Substitutions in a minibinder against a DUF7041 domain-containing protein

The target is a DUF7041 domain-containing protein from Bilateria, possibly a single domain of it: MHAVALKLPEFWQEHAAVWFAQAEAQFALRGITQEDTKYYYVVAALNSSTASRVLSLLQDPPEADKYLALKQLLLETFELSEPGACAVAPYTAWFGDSKPSN

The starting design is a helical minibinder of 85 residues: SRLYKRALRNAILAARLALRNGDPHAMRKAFANGRDVYNEIRDYAYRSGDEELLDIFNELGDLIDDYPQYGDDFDSAEEFEDYQN

Here is the predicted structure of the unmutated complex.
């Protein structure tokens, strides 16, 4: 169908994990699975401040897994700034190929 | 399908992370996103016969119902103009 044009909100430096979870829900909902496509949606959502922090990757992205690389870099840059390390219990910890108990 | 389960799981994750954060703006956007995903998948969830999908769908529904004050901004129109204000 004509999918509604997806437009991600501007990247949230203070809530990078929330932002990515939201974006990935929308990608999956709309059948967007290609790494390149996801990558360009994220790039379009970066303001100049954020883009400058990751500029080297944007200017020379890897041939494969560029979305994963950008996601990892953004999370490392903005989510790992807290000294408490465990302040954000990663929901992904239970994604290690085992389904959580419900 | 597999993509719908992924969409539901990520919508739940976004909402729960936003709640942990406590930022009302993030919570509003994450719950608006969750309602969008929920509504798009509802018919399929009820017709598919996929028990795992329905379980995840119901988990998102329960989460949305617990926080009716969030997500009203996502009015089914495209959220293109000012997603974060």
């Amino acid at each position: 169908m004509h999918a509604v044009a997806l437009k991600l909100p501007e990247f949230w430096q203070e809530h990078a994990a929330v932002w990515f979870a939201q974006a990935e829900a929308q990608f999956a909902l709309r059948g967007i699975t290609q790494e390149d496509t996801k990558y360009y949606y994220v790039v379009a959502a970066l303001n100049s401040s954020t883009a400058s922090r990751v500029l080297s990757l944007l200017q020379d992205p890897p041939e494969a897994d560029k979305y994963l690389a950008l996601k990892q870099l953004l999370l490392e840059t903005f989510e790992l700034s807290e000294p408490g390390a465990c302040a954000v219990a990663p929901y992904t910890a239970w994604f290690g190929d085992s389904k959580p108990s419900n | 399908s597999r993509l719908y389960k992924r969409a539901l799981r990520n919508a739940i994750l976004a909402a729960r992370l936003a709640l942990r954060n406590g930022d009302p703006h993030a919570m509003r956007k994450a719950f608006a996103n969750g309602r969008d995903v929920y509504n798009e998948i509802r018919d399929y969830a009820y017709r598919s016969g996929d028990e795992e999908l329905l379980d995840i769908f119901n988990e998102l529904g329960d989460l949305i119902d617990d926080y009716p004050q969030y997500g009203d901004d996502f009015d089914s129109a495209e959220e293109f103009e000012d997603y974060q204000n």

The site centres on one target helix. Its A17, V18, A21, A25, A28 and L29 form a low, nonpolar surface beside the polar Q22, E24 and Q26, while W12 and H15 lie in the preceding loop. The binder lays its first two helices along this surface. All structures here are computed, and every verdict on binding comes from a prediction about the interface, not from a measurement. Each variant is built on and compared with the baseline, the best design so far.

Trial 1 combines D23S and N33L, and the modelled interface deteriorates. Binder D23, in the loop between the first two helices, hydrogen-bonds to target H15, which serine hardly reaches. On helix 2, leucine 33 still lies against target Q22 but cannot make the asparagine's hydrogen bond to Q26. The binder also shifts, and either lost bond could contribute.

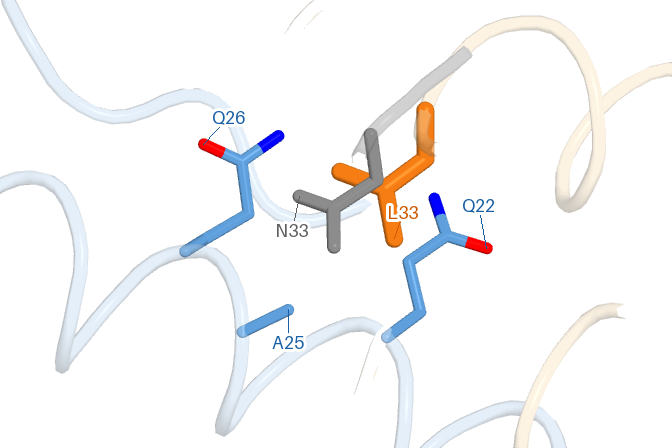
N33L beside target Q22, A25 and Q26, with the old side chain gray, the new one orange and the target residues blue. Here and below, any dashes link polar atoms that lie close in one sampled model; the description keeps to bonds found in a majority of the models.

Trial 2, L13A with L17F, is predicted to destabilize the complex greatly. Both leucines are on binder helix 1, where L13 covers target A21 and L17 covers A17 and V18. The variant cannot be placed reliably, so it is only an inference that trimming one side chain and enlarging its neighbour spoils the fit.

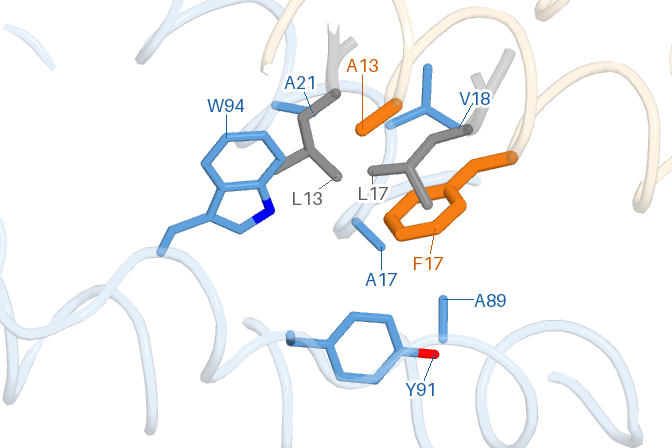
L17F and L13A with target A17, V18, A21, A89, Y91 and W94.

With L17R and E52D in trial 3, the modelled interface deteriorates sharply, and no dependable binding mode emerges. Binder E52, on helix 3, has no consistent contact with the target. Suspicion therefore falls on the arginine, which would bring a charge to nonpolar target A17 and V18.

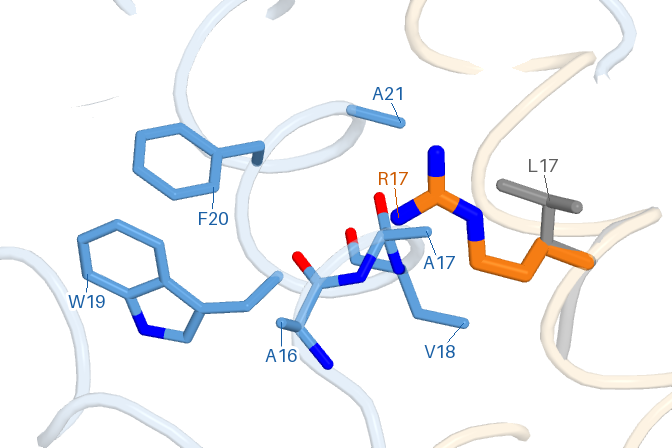
L17R overlaid on the baseline pose, with target A16, A17, V18, W19, F20 and A21.

Trial 4 introduces A26V and D72R, which together are predicted to stabilize the complex. On binder helix 2, alanine 26 touches only target H15, whereas valine also reaches W12 and V18. That extra nonpolar contact plausibly outweighs the loss of binder D23's hydrogen bond and packing with H15, since loop position 72 has no steady partner before or after. Both substitutions enter the baseline.

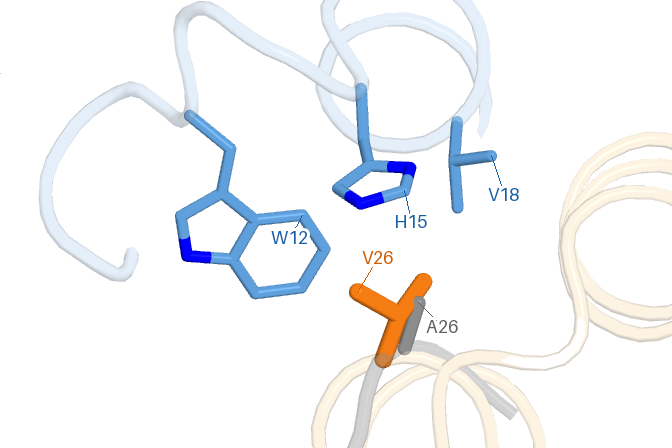
A26V among target W12, H15 and V18.

Trial 5 pairs A30L with D82K and is predicted to destabilize the complex severely. Binder A30 sits close enough for a backbone hydrogen bond to target Q22, while D82 on helix 4 makes no lasting contact. The variant's position is uncertain, but leucine probably needs more room than this close approach allows.

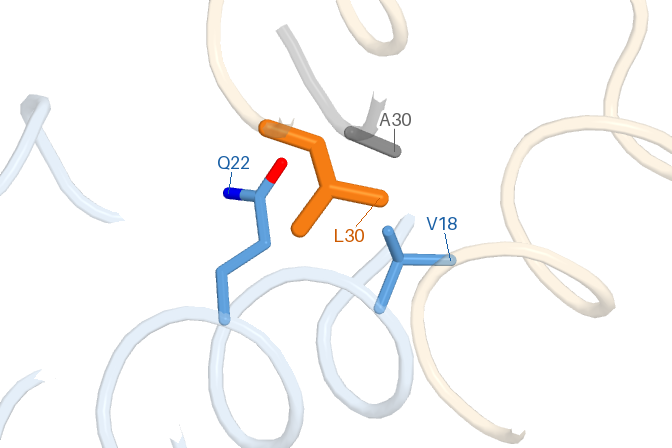
A30L overlaid on the baseline pose, with target V18 and Q22.

In trial 6, A14H and Y83M make the modelled interface deteriorate greatly. Binder A14 on helix 1 nestles against target A21 and Q22, and Y83 on helix 4 only grazes target K7. With no trustworthy arrangement to inspect, crowding by the histidine ring seems the likelier cause.

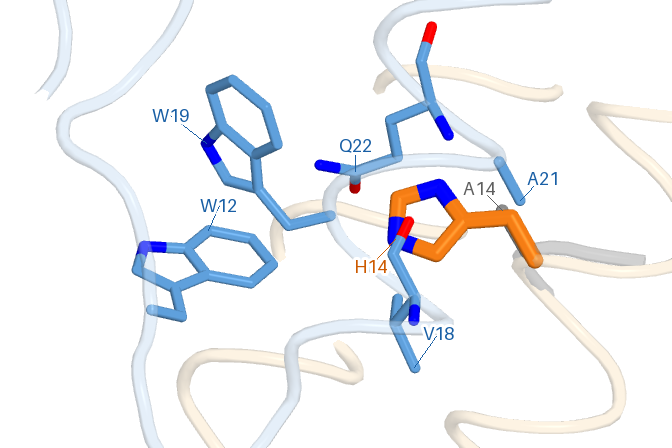
A14H overlaid on the baseline pose, with target W12, V18, W19, A21 and Q22.

Trial 7 makes L3I and N33T, and the predicted destabilization is large. Binder residue 3, early in helix 1, moves from target T33 to A28. Threonine 33 hydrogen-bonds to both target Q22 and Q26, where asparagine bonded only to Q26, but binder A30 loses its backbone bond to Q22. That loss may matter, though the contacts do not readily explain so large an effect.

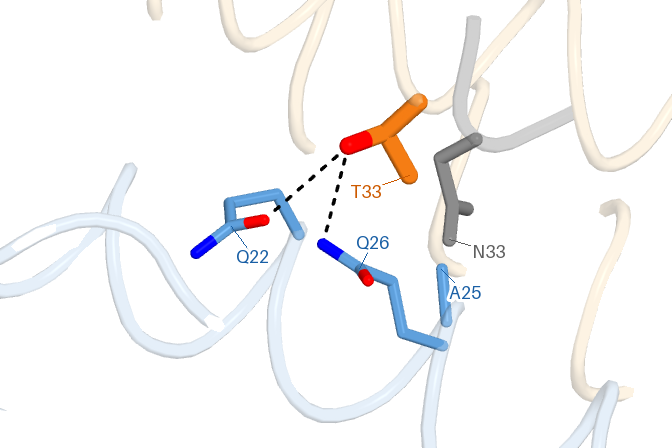
N33T with target Q22, A25 and Q26.

Trial 8, A7L with A14V, is predicted to destabilize the complex strongly. On binder helix 1, A7 faces target A25, A28 and L29, and A14 faces A21 and Q22. The variant finds no convincing placement, perhaps because larger side chains hold apart helices that methyl groups allow to meet.

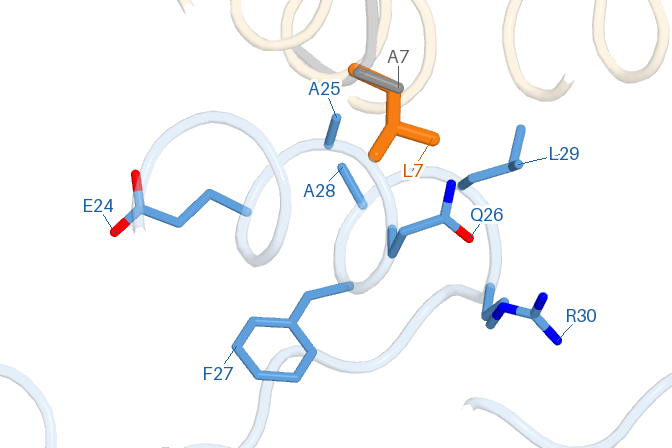
A7L overlaid on the baseline pose, with target residues E24 through R30.

In trial 9, N10Y and L13K leave the modelled interface essentially unchanged. Tyrosine 10 on binder helix 1 keeps the asparagine's contacts with target E24 and A25 and adds A21. Lysine 13 rests on target A21 as leucine did, presumably through its aliphatic stem. The two may be neutral or may cancel, and neither is kept from this trial.

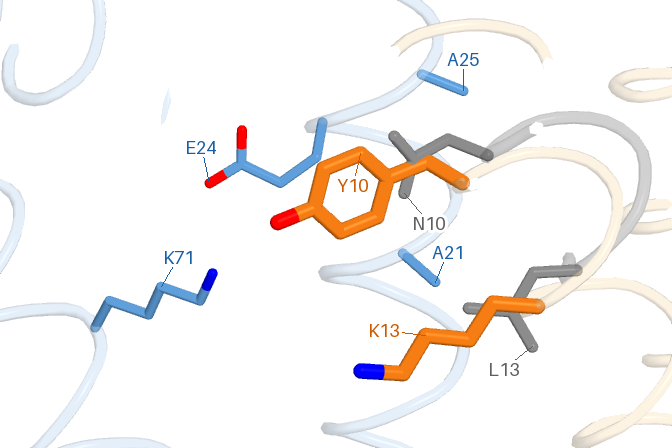
N10Y and L13K with target A21, E24, A25 and K71.

Trial 10 combines L3M and A30L, and the modelled interface deteriorates steeply. In the baseline, binder L3 touches target T33 and A30 makes its backbone bond to Q22, but the variant's contacts cannot be read with confidence. A30L has now fared badly with two different partners, which strengthens the case that space there is tight.

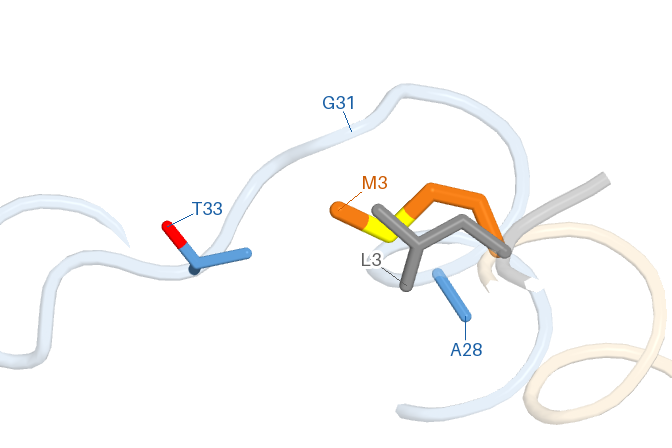
L3M near target A28, G31 and T33.

N33Y and V37H, in trial 11, are predicted to destabilize the complex greatly. Binder N33 lies against target Q22 and hydrogen-bonds to Q26, while V37, a turn further along helix 2, brushes A25, Q26 and L29. No reliable complex results, and two rings may simply be too bulky here.

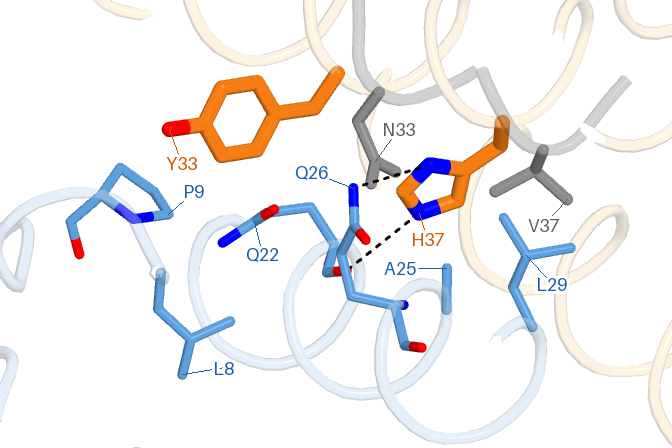
N33Y and V37H with target L8, P9, Q22, A25, Q26 and L29.

Trial 12 pairs N10Y with K29H, and the modelled interface improves. The tyrosine adds target A21 and F95 to the existing E24 and A25 contacts, and binder L13 picks up target W94. On helix 2, histidine 29 lies against target W12, as lysine did. Broader aromatic packing is a reasonable explanation, but N10Y brought no net gain alongside L13K, so it cannot take sole credit. Both substitutions are carried forward.

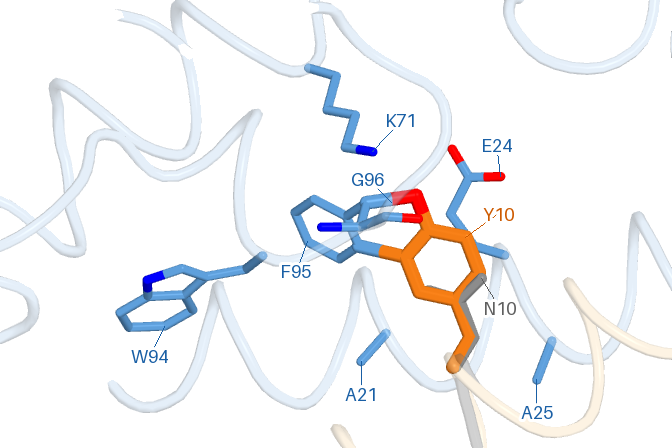
N10Y, with the previous binder overlaid on the new pose, among target A21, E24, A25, K71, W94, F95 and G96.

Trial 13, L17Y with A30S, is predicted to destabilize the complex. Tyrosine 17 exchanges the leucine's contacts with target A17, V18 and W94 for V88 and Y91, and binder Y10 loses target F95. Serine 30 retains the backbone bond to target Q22 and adds another hydrogen bond to it, so the rearranged nonpolar packing looks the more probable cost.

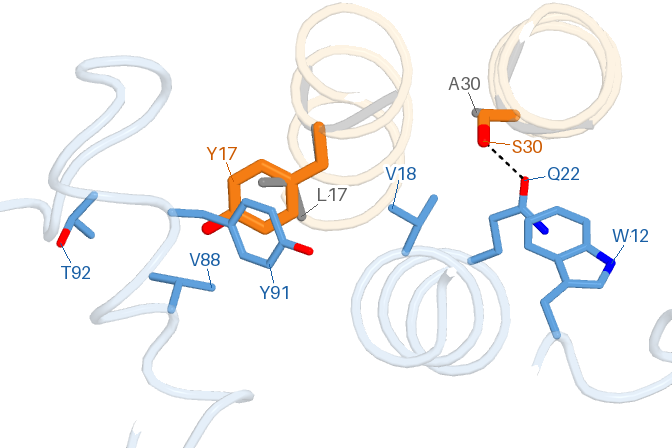
L17Y and A30S, with the previous binder overlaid on the new pose, among target W12, V18, Q22, V88, Y91 and T92.

With P24E and D36Y in trial 14, the modelled interface improves. Both are on binder helix 2, where position 24 has no steady target contact in either form. Tyrosine 36 gives up the aspartate's hydrogen bond to target Q26 and settles against L29. Helix 4 also engages, with binder F80 against target Q26 and binder E81 in a salt bridge with target R30. The gain may come from this wider footprint, and both substitutions join the baseline.

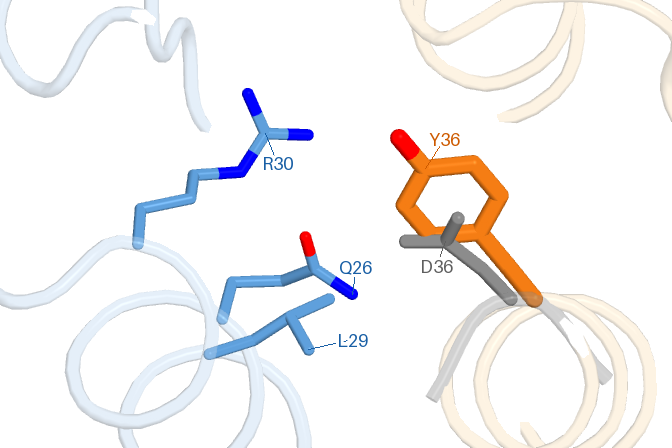
D36Y beside target Q26, L29 and R30.

Trial 15 makes A14H and H29E, with a severe predicted destabilization and no credible placement of the binder. Histidine again replaces the alanine facing target A21 and Q22, consistent with a size limit there. Swapping the ring beside target W12 for a carboxylate may add to the penalty.

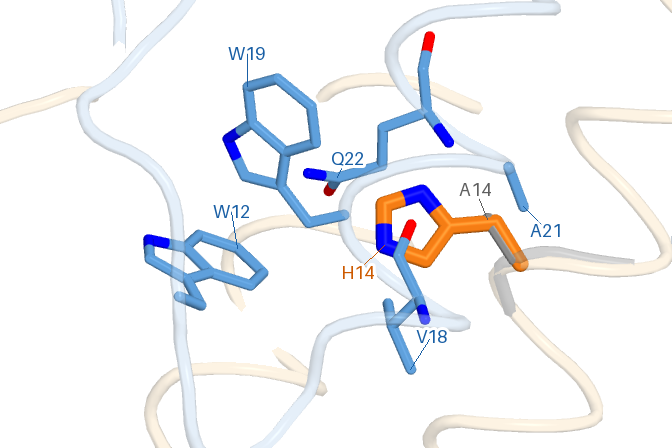
A14H superimposed on the baseline pose, with target W12, V18, W19, A21 and Q22.

In trial 16, L13M and N21L make no appreciable difference to the modelled interface. Methionine 13 keeps target A21 but loses F95, while leucine 21, at the end of binder helix 1, makes fuller contact with target H15 than asparagine did. These shifts may offset each other, and the baseline stands.

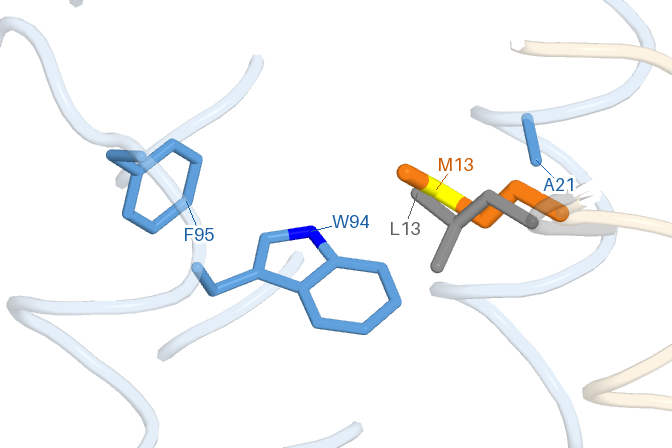
L13M with target A21, W94 and F95.

Trial 17, Y10R with I41L, leaves the predicted stability about the same. Arginine 10 stays against target E24 and A25 and forms a salt bridge with E24, but loses the tyrosine's contacts with A21 and F95 and its hydrogen bond to D97. Binder R6 loses its own bridge to target E24, along with a potentially repulsive approach to K38. Leucine 41 on helix 2 touches target L29 as isoleucine did, although binder Y4 no longer does. The exchange appears even, and neither substitution is kept.

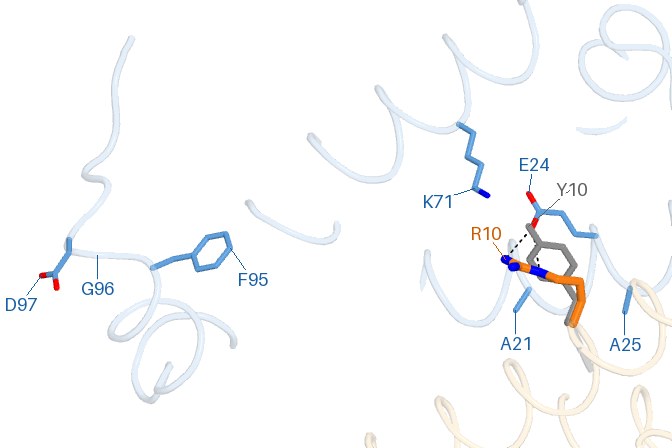
Y10R with target A21, E24, A25, K71, F95, G96 and D97.

The best design is that of trial 14, whose interface is confidently modelled and greatly improved over the start. It carries N10Y, P24E, A26V, K29H, D36Y and D72R.

Its sequence is: SRLYKRALRYAILAARLALRNGDEHVMRHAFANGRYVYNEIRDYAYRSGDEELLDIFNELGDLIDDYPQYGRDFDSAEEFEDYQN

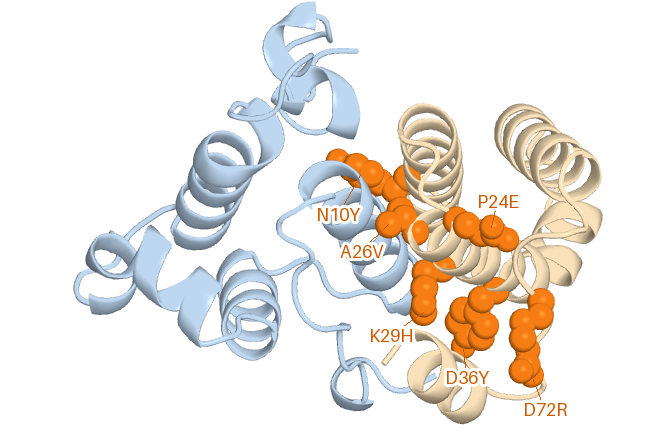
The whole final complex, with the target pale blue, the binder pale orange and the side chains that differ from the start as orange spheres.

Against this target, the predictions favor a binder with small residues where the helices meet and larger nonpolar ones around them, although paired substitutions leave each position's role an inference. Alanine suits binder positions 7, 14 and 30. Leucine 17 covers target A17 and V18, and valine 26 fits among target W12, H15 and V18. Asparagine 33, hydrogen-bonded to target Q26, is preferred to the leucine, threonine and tyrosine tried there.

Further out, the predictions favor a long side chain at binder position 13, tyrosine or perhaps arginine at 10, and histidine 29 beside target W12. Binder Y4, Y36, E40 and I41 surround target L29, and binder F80 and E81 extend the interface to target Q26 and R30. The changes to avoid are added bulk at binder positions 7, 14 and 30, an aromatic or arginine at 17, and rings at 33 and 37 together.